Sixteen Questions for One Cupin Binder

The target is a bacterial cupin type-2 domain-containing protein: MFTRYLLAAAFAALSITASADDKPAGKVTVVFDRPIPNIPGKSMKGVVVEYGPGAASPAHTHPKTAFIYATVLEGSFRIKIKDKPEKIYNVGENFVEEPGSVHEVSANASDTQPARLLAVFVLDSDEKVLVTPIGK
The binder, a 76-residue miniprotein, starts as: NYFSKKEIEEALELVEKLGKEKNAKALIQIARFFEKYARAGSKSANEVFIKALLYLRELAKEDDEVLETYEEFAPI

Here is the predicted structure of the unmutated complex.
Amino acid sequence: MFTRYLLAAAFAALSITASADDKPAGKVTVVFDRPIPNIPGKSMKGVVVEYGPGAASPAHTHPKTAFIYATVLEGSFRIKIKDKPEKIYNVGENFVEEPGSVHEVSANASDTQPARLLAVFVLDSDEKVLVTPIGK
Amino acid sequence: NYFSKKEIEEALELVEKLGKEKNAKALIQIARFFEKYARAGSKSANEVFIKALLYLRELAKEDDEVLETYEEFAPI
């Protein structure tokens, strides 16, 4: 009874909160998505990712063969790629995610200002979902 | 400690049931609820959160509205 009540209360409360006042971790907007004409089966996909103040993504991986270039467009990001030092990236700075890498920390470095980055993927053209969360 | 072991076990079972039913709306609500406890450092809430996201990831392959919400939980 108590556990069922907790879950029922959680659904009701979350529904109300979700309708009124959802705090998204980020927003992803596809700004470029083209097959690479001289590399059959591969596409270049560009996405702009916006993190609200204090937002963070869970630890994750990307498609196994995806190569990613990212550059900061606005604000700053705290980024930790496995086996590399954690770093804060500011506007104009860039980083890469090699195929098979683990993105351990992806967070807006500010609790008060939004942040945006451009991520450019080279990956298989049939990849639609770009993030796989991992438990930690 | 935010949840009992039994509460987490029941939440994980509920997530599995909803995932097999392809109930994206309910999975989204569970993910939103457990996300804040996961961010506050609860490893057990994070387990529920991640399990819900893994089901949503599969559903997102076939539904652009699910994909948009999924990306809000797990942006690049």
């Amino acid at each position: 009874m108590f556990t069922r009540y907790l879950l029922a209360a959680a659904f009701a409360a979350l529904s109300i909160t979700a309708s009124a006042d959802d705090k998204p971790a980020g927003k992803v907007t596809v700004v470029f998505d083209r097959p690479i004409p001289n590399i059959p089966g591969k596409s270049m996909k560009g996405v702009v990712v916006e993190y609200g103040p204090g937002a963070a993504s869970p630890a994750h991986t990307h498609p196994k063969t995806a190569f990613i270039y990212a550059t900061v467009l606005e604000g700053s990001f705290r980024i930790k790629i496995k086996d590399k030092p954690e770093k804060i990236y500011n506007v104009g700075e860039n980083f890469v995610e090699e195929p098979g890498s683990v993105h351990e920390v992806s967070a807006n470095a500010s609790d008060t200002q939004p942040a945006r980055l451009l991520a450019v993927f080279v990956l298989d053209s049939d990849e639609k979902v770009l993030v796989t969360p991992i438990g930690k | 400690n935010y949840f009992s072991k039994k509460e987490i076990e029941e939440a994980l079972e509920l997530v599995e049931k909803l995932g097999k039913e392809k109930n994206a709306k309910a999975l989204i609500q569970i993910a939103r609820f457990f996300e804040k406890y996961a961010r506050a450092g609860s490893k057990s809430a994070n387990e529920v959160f991640i399990k819900a996201l893994l089901y949503l990831r599969e559903l997102a392959k076939e539904d652009d509205e699910v994909l948009e919400t999924y990306e809000e939980f797990a942006p690049i």
Every structure and every effect on binding described here is computed, and none of it has been tested in the lab.

Q: Step 1 is I30V, on the binder's helix 2. Ile30 packs against the target's Phe11. We are deciding which designs to keep, so should this variant be expected to bind worse than the baseline, here the starting design?
A: No, about the same is predicted, and the baseline stays as it is. Val30 no longer holds a steady contact with the target, and Ile76, at the far end of the chain, loses a backbone hydrogen bond to Tyr51. Valine is greasy like isoleucine but slightly smaller, so the likely reading is that this contact with Phe11 contributes little.

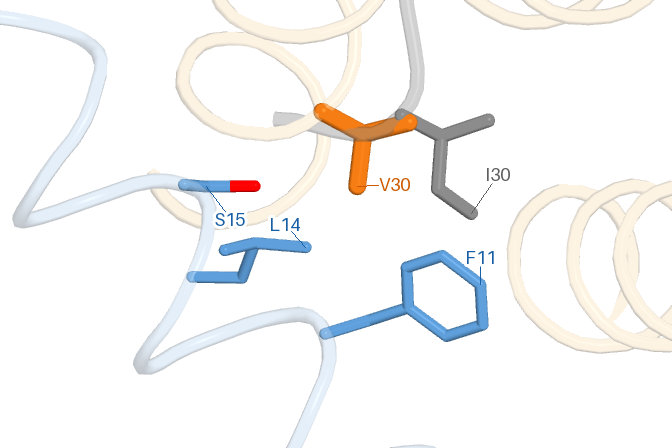
I30V near target residues Phe11, Leu14 and Ser15, with the old side chain in gray, the new one in orange and the target in blue. Throughout, dashed lines are the polar contacts of just the one model drawn; the description keeps to bonds found in a majority of the models.

Q: Step 2 is Y70V, on helix 4. Tyr70 packs on the target's Val129 and Val131, and its side chain hydrogen-bonds to the backbone of Val131. In which direction does the swap shift affinity?
A: Downward; affinity likely drops, and by a large margin. The baseline stays. The model no longer settles on a trustworthy placement for the binder, so there are no new contacts to read. Valine has neither the aromatic ring nor the hydroxyl, which probably costs both the packing and the hydrogen bond.

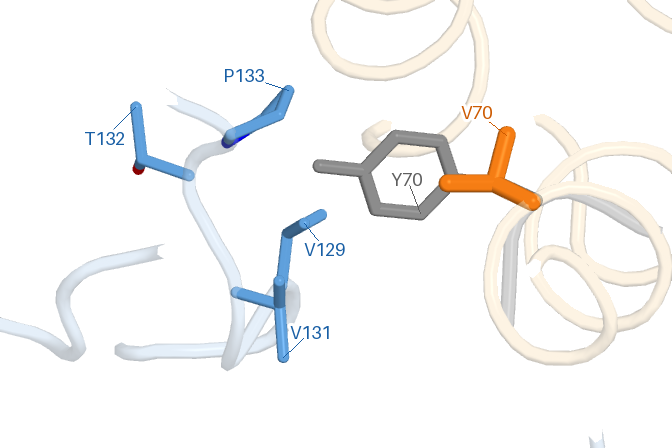
Y70V laid onto the earlier design's pose, with target residues Val129, Val131, Thr132 and Pro133.

Q: Step 3 is E71Y, next door on helix 4. Glu71 packs on the target's Val28 and does little else. Tighter, looser or the same?
A: Tighter, by prediction, so E71Y joins the baseline. Tyr71 still packs on Val28, adds Leu130 and Val131, and its side chain hydrogen-bonds to the backbone of Leu130. Elsewhere Asn46 loses its hydrogen bond to the backbone of Lys136. A ring for the greasy surface plus a hydroxyl for the backbone probably suits this spot better than a charged carboxylate.

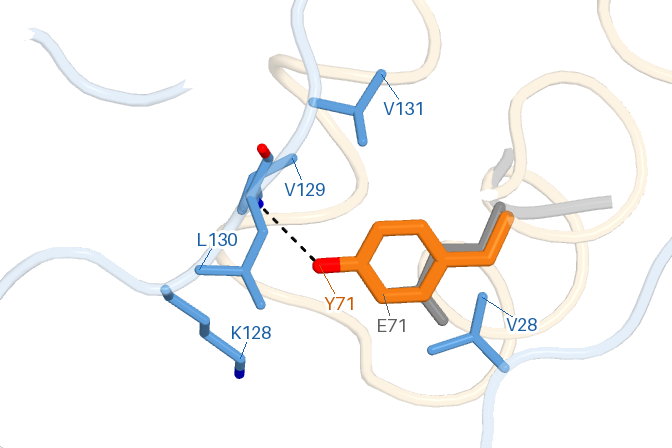
E71Y with target residues Val28, Lys128, Val129, Leu130 and Val131.

Q: Step 4 makes four swaps: E10F, R57I, E72G and F73M. Glu10 on helix 1 packs on the target's Thr3. Arg57 on helix 3 packs on Val129 and Thr132, and hydrogen-bonds to Thr132 and to the backbone of Val129 and Val131. On helix 4, Glu72 packs on Pro24 and Phe73 only grazes Pro58. Should this variant bind worse than the baseline?
A: Yes, far worse is the prediction, and all four swaps are dropped. The modeled complex is too uncertain to yield contacts. Isoleucine cannot make arginine's hydrogen bonds, which may be part of the story, but four changes arrived together and none can be singled out.

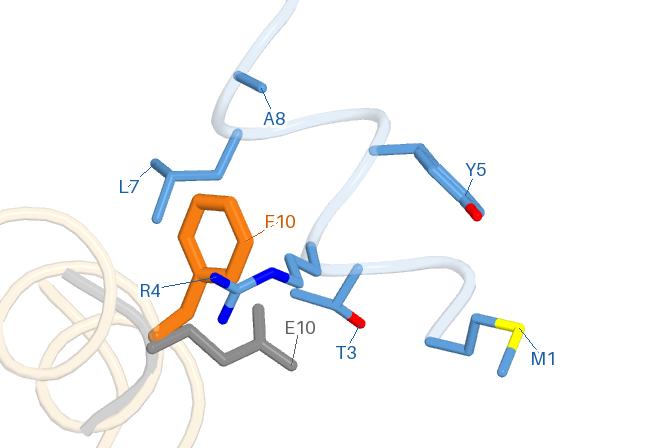
E10F laid onto the earlier design's pose, with target residues Met1, Thr3, Arg4, Tyr5, Leu7 and Ala8.

Q: Step 5 combines E10Q, L53V, L67I and Y71R. Glu10 touches the target's Thr3, Leu53 on helix 3 packs on Pro133, and Leu67 on helix 4 packs on Lys128 and Val129. Tyr71 has the contacts it gained in step 3. Which way does affinity move?
A: Downward; affinity likely drops a long way, and the baseline is unchanged. Again the prediction offers no dependable binding pose. Arginine lacks the pairing of ring and hydroxyl that Tyr71 brings, a plausible contributor, though the step cannot separate it from the other three swaps.

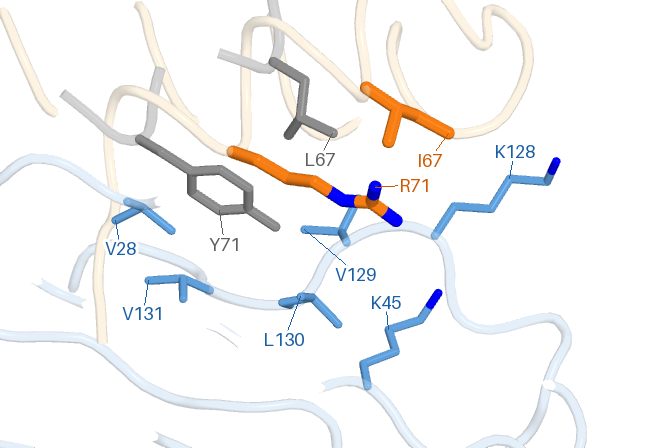
Y71R and L67I with target residues Val28, Lys45, Lys128, Val129, Leu130 and Val131.

Q: Step 6 is P75I, in the loop at the binder's C-terminal end. Pro75 packs on the target's Gly26, Tyr51 and Ser57, with a backbone hydrogen bond to Ser57. Tighter, looser or the same?
A: Looser, by prediction, so Pro75 stays. Ile75 keeps the backbone hydrogen bond and reaches Val28 and Val49, but its neighbors give ground: Ile76 loses Val49, Ala74 loses Pro58, and Arg57 loses its hydrogen bond to the backbone of Val129. The bulkier side chain may gain its contacts at its neighbors' expense.

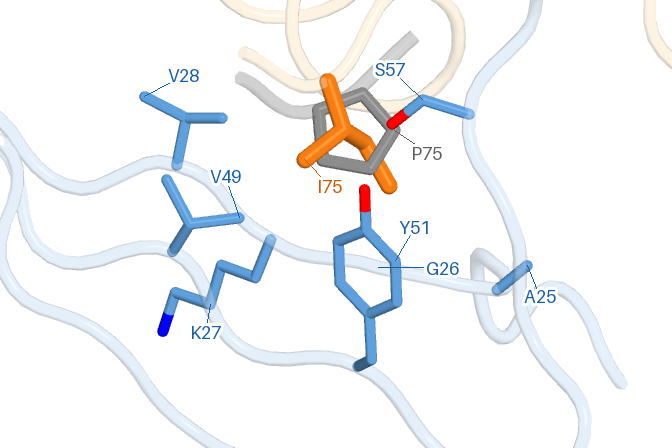
P75I with target residues Ala25, Gly26, Lys27, Val28, Val49, Tyr51 and Ser57.

Q: Step 7 tries P75I again, now with S44G and A74M. Ser44 on helix 3 has no steady target contact, Ala74 at the end of helix 4 packs on the target's Pro58, and Pro75 sits as before. Is this variant expected to bind worse than the baseline?
A: Yes, worse is the prediction, and none of the three is kept. Met74 does spread over Pro58, His60, Val131 and Pro133, and Ile75 again reaches Val28 and Val49. Arg57 again loses its hydrogen bond to Val129's backbone. P75I alone was also predicted to be worse, so it may weigh here too, but the step does not isolate it.

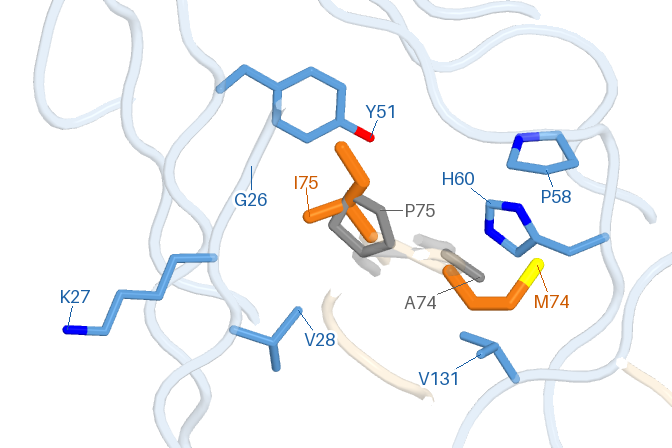
P75I and A74M with target residues Gly26, Lys27, Val28, Tyr51, Pro58, His60 and Val131.

Q: Step 8 pairs A74M with N46R and I76F, leaving Pro75 alone. Asn46 on helix 3 has no steady contact in the baseline, and Ala74 packs on the target's Pro58. Ile76, the last residue, packs among Val28, Val49, His62, Phe121, Leu130 and Val131, with a backbone hydrogen bond to Tyr51. Which direction for affinity?
A: Upward; affinity likely rises, and all three swaps enter the baseline. Arg46 hydrogen-bonds to the backbone of Ile134, Met74 covers the same four residues as in step 7, and Phe76 adds Val47 while its backbone bonds shift to His60 and Ser106. Larger greasy side chains plausibly fill this mostly greasy region better, though credit cannot be divided among the three.

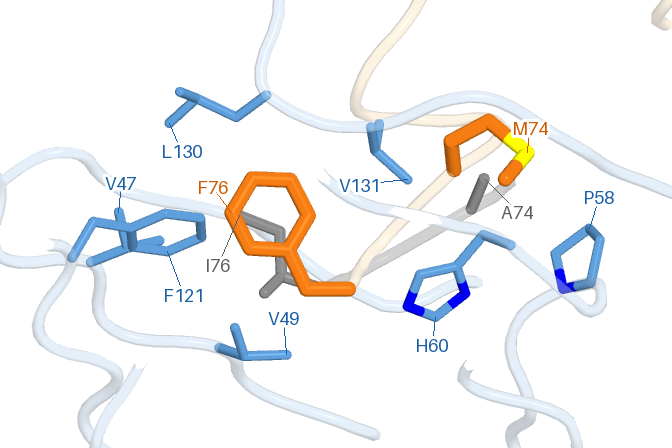
I76F and A74M with target residues Val47, Val49, Pro58, His60, Phe121, Leu130 and Val131.

Q: Step 9 is F76Y, which adds one hydroxyl to the phenylalanine just described, in its pocket of valines, Leu130, Phe121 and His62. Tighter, looser or the same?
A: Looser, by prediction, and Phe76 stays. Tyr76 settles among a different set, including Ile68, Phe95, His103, Leu117 and Ala119, and its side chain hydrogen-bonds to Glu97. Burying a polar hydroxyl among greasy residues probably costs more than that one bond returns.

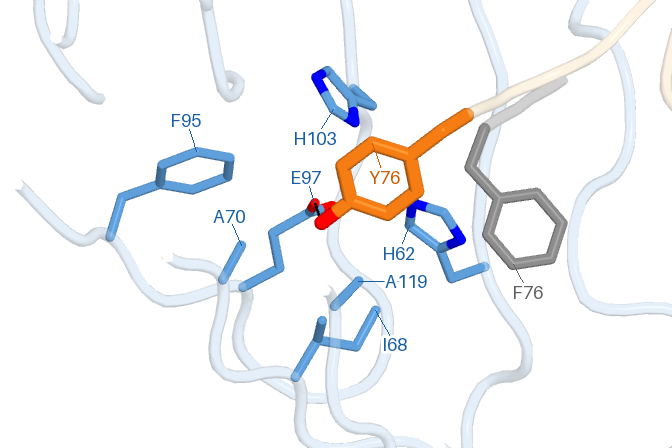
F76Y with target residues His62, Ile68, Ala70, Phe95, Glu97, His103 and Ala119.

Q: Step 10 is Y71F, which removes only the hydroxyl from Tyr71. That residue packs on the target's Val28, Leu130 and Val131, and its side chain hydrogen-bonds to Leu130's backbone. Should the variant bind worse than the baseline?
A: Yes, far worse is predicted, and Tyr71 stays. Phe71 keeps only Val28; the hydrogen bond and the packing on Leu130 and Val131 are gone. The hydroxyl appears to help hold the ring where it is useful.

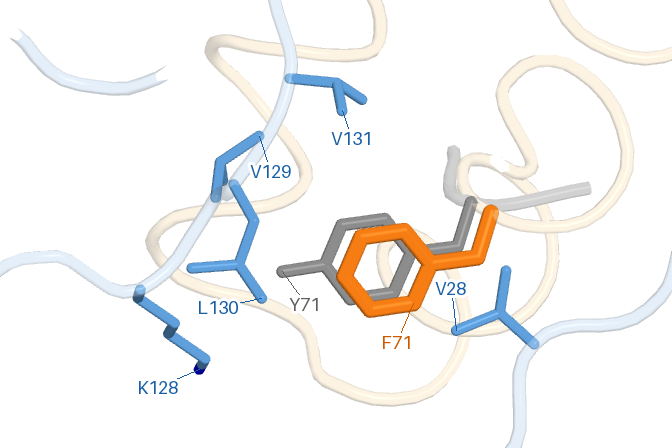
Y71F with target residues Val28, Lys128, Val129, Leu130 and Val131.

Q: Step 11 combines L14E, A24S and P75I. Leu14 on helix 1 and Ala24 on helix 2 have no steady target contact. Pro75 packs on the target's Gly26, Tyr51 and Ser57 and now has backbone hydrogen bonds to Tyr51 and Ser57. Which way does affinity go?
A: Neither direction; affinity is likely unchanged, and so is the baseline. Glu14 and Ser24 still touch nothing steadily. Ile75 gains Val28 but loses both backbone hydrogen bonds, a trade that may roughly cancel out.

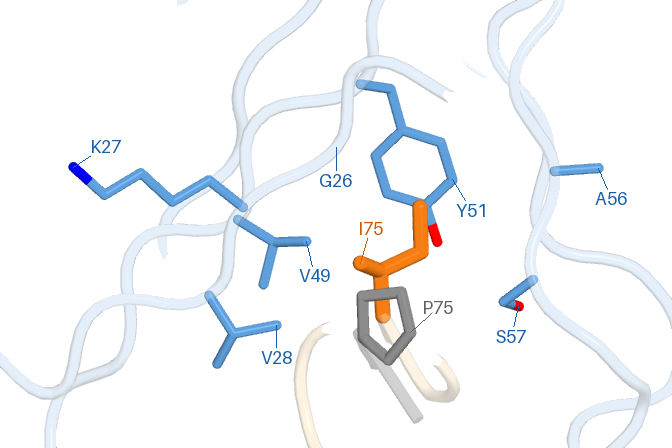
P75I with target residues Gly26, Lys27, Val28, Val49, Tyr51, Ala56 and Ser57.

Q: Step 12 is L53W, on helix 3, where Leu53 packs on the target's Pro133. What is the verdict: tighter, looser or the same?
A: Looser, and by a wide margin, according to the prediction. Leu53 stays. No reliable arrangement of the two proteins emerges, so the contacts explain nothing directly. Tryptophan is much bulkier than leucine, and the likeliest problem is a lack of room.

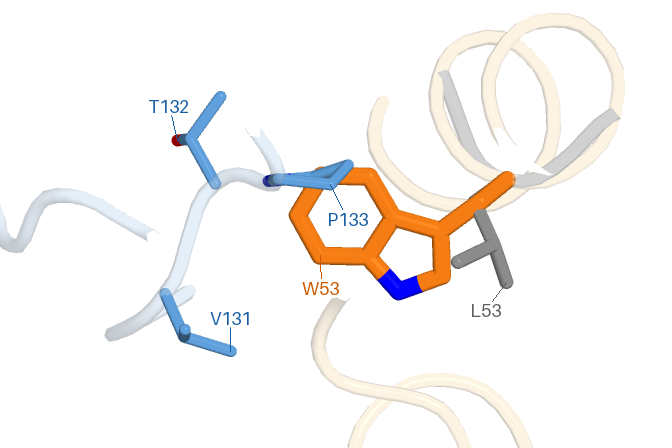
L53W laid onto the earlier design's pose, with target residues Val131, Thr132 and Pro133.

Q: Step 13 brings E13N, F49W and P75I. Glu13 on helix 1 has no steady contact, Phe49 on helix 3 just brushes the target's Pro58, and Pro75 sits as in step 11. Is this variant expected to bind worse than the baseline?
A: No, about the same, so the baseline holds. Trp49 now packs properly on Pro58, and Ile75 again trades its backbone hydrogen bonds for Val28. Phe76 also loses its backbone bonds to His60 and Ser106. The wider aromatic surface at 49 may be offset by those losses.

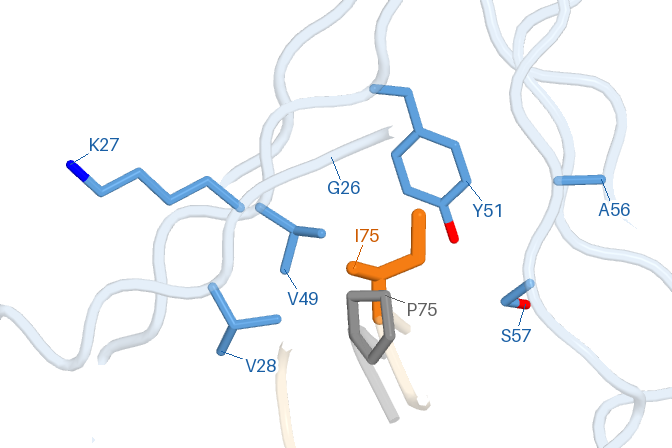
P75I with target residues Gly26, Lys27, Val28, Val49, Tyr51, Ala56 and Ser57.

Q: Step 14 joins L14E, F49W and P75I with A26K. Leu14 and Ala26, on helices 1 and 2, have no steady target contact; Phe49 and Pro75 sit as in step 13. In which direction does affinity shift?
A: Upward; affinity likely rises, and all four swaps join the baseline. Trp49 packs on Pro58, Ile75 reaches Val28, Glu14 comes just within reach of Leu7, and Lys26 touches nothing steadily. The contacts do not say why this set does better than its relatives. A26K is the newcomer, but L14E and F49W also meet here for the first time.

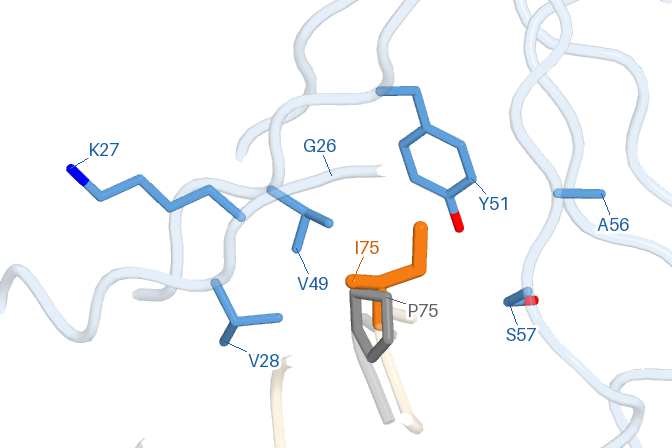
P75I with target residues Gly26, Lys27, Val28, Val49, Tyr51, Ala56 and Ser57.

Q: Step 15 makes F33Y, L53P, D64E and Y71D. Phe33 on helix 2 packs on the target's Leu6, Ala9 and Ala10, and Leu53 lies lightly against Pro133. Asp64 on helix 4 forms a salt bridge with Lys128, and Tyr71 packs on Val28 and Val131 while bonding to Leu130's backbone. Tighter, looser or the same?
A: Looser, by a large predicted margin, and nothing is kept. The model cannot place this variant with any confidence. Proline tends to disrupt helices, so L53P is a reasonable suspect, but the other three swaps may share the blame.

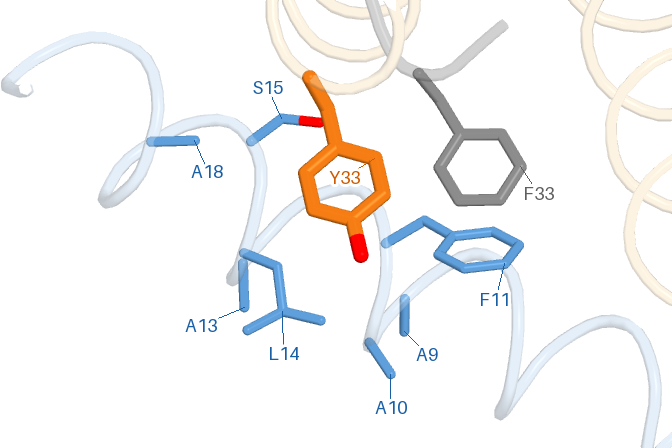
F33Y with target residues Ala9, Ala10, Phe11, Ala13, Leu14, Ser15 and Ala18.

Q: Step 16 is F73L, on helix 4, where Phe73 only skims the target's Pro58. Should the variant bind worse than the baseline?
A: No, it should bind better, by prediction, and F73L is carried forward. Leu73 itself has no steady target contact. Around it, Tyr71 regains Leu130 and Met74 gains a backbone hydrogen bond to Ser57, while Ile75 loses Val28 and Ser57. These mixed changes do not clearly explain the gain; an indirect effect on how helix 4 sits is possible.

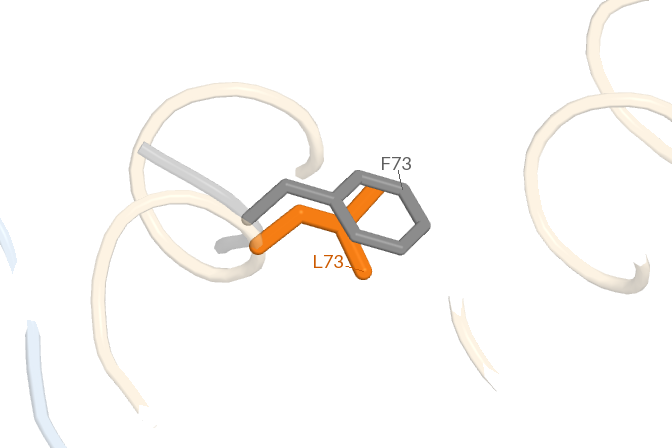
F73L, with no target residue close enough to be drawn.

That was the last step, and its design is the best of the run, predicted to bind far better than the starting one. It carries L14E, A26K, N46R, F49W, E71Y, F73L, A74M, P75I and I76F.
The final binder reads: NYFSKKEIEEALEEVEKLGKEKNAKKLIQIARFFEKYARAGSKSAREVWIKALLYLRELAKEDDEVLETYYELMIF

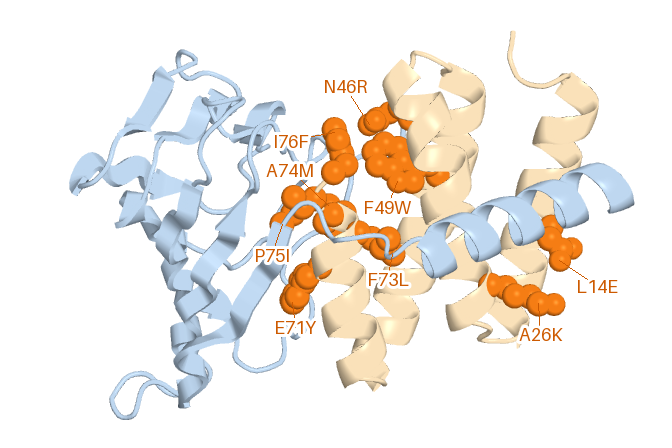
The whole final complex, with the target in pale blue, the binder in pale orange and the side chains that differ from the start as orange spheres.

What does this target want from a binder? The predictions favor a helix 4 that lines up against the target's 128 to 133 stretch. Tyrosine looks best at 70 and 71, because each offers a ring for valines or Leu130 and a hydroxyl for the backbone. At 71, losing the hydroxyl alone is predicted to be very costly. Asp64, paired with Lys128, and Arg57, with its several hydrogen bonds, look worth keeping, though each was changed only alongside other residues.

Position 53, facing Pro133, favors leucine. Tryptophan alone fares far worse, while valine and proline failed only in company. Arginine at 46 and methionine at 74 look helpful, but they arrived together with Phe76. At 76 a large, purely greasy side chain is favored over tyrosine, although the final model rests Phe76 on Ala56, Ser57 and Pro58 instead of in the earlier pocket, so its exact seat is uncertain.

Position 75 depends on its surroundings: isoleucine looks worse in the earlier backgrounds and acceptable in later ones. Tryptophan at 49 can cover Pro58, with its own benefit unproven. Toward the edge, Ile30 tolerates trimming. What the predictions advise against is stripping hydroxyls from the key tyrosines, adding bulk at 53, or placing a polar group at 76.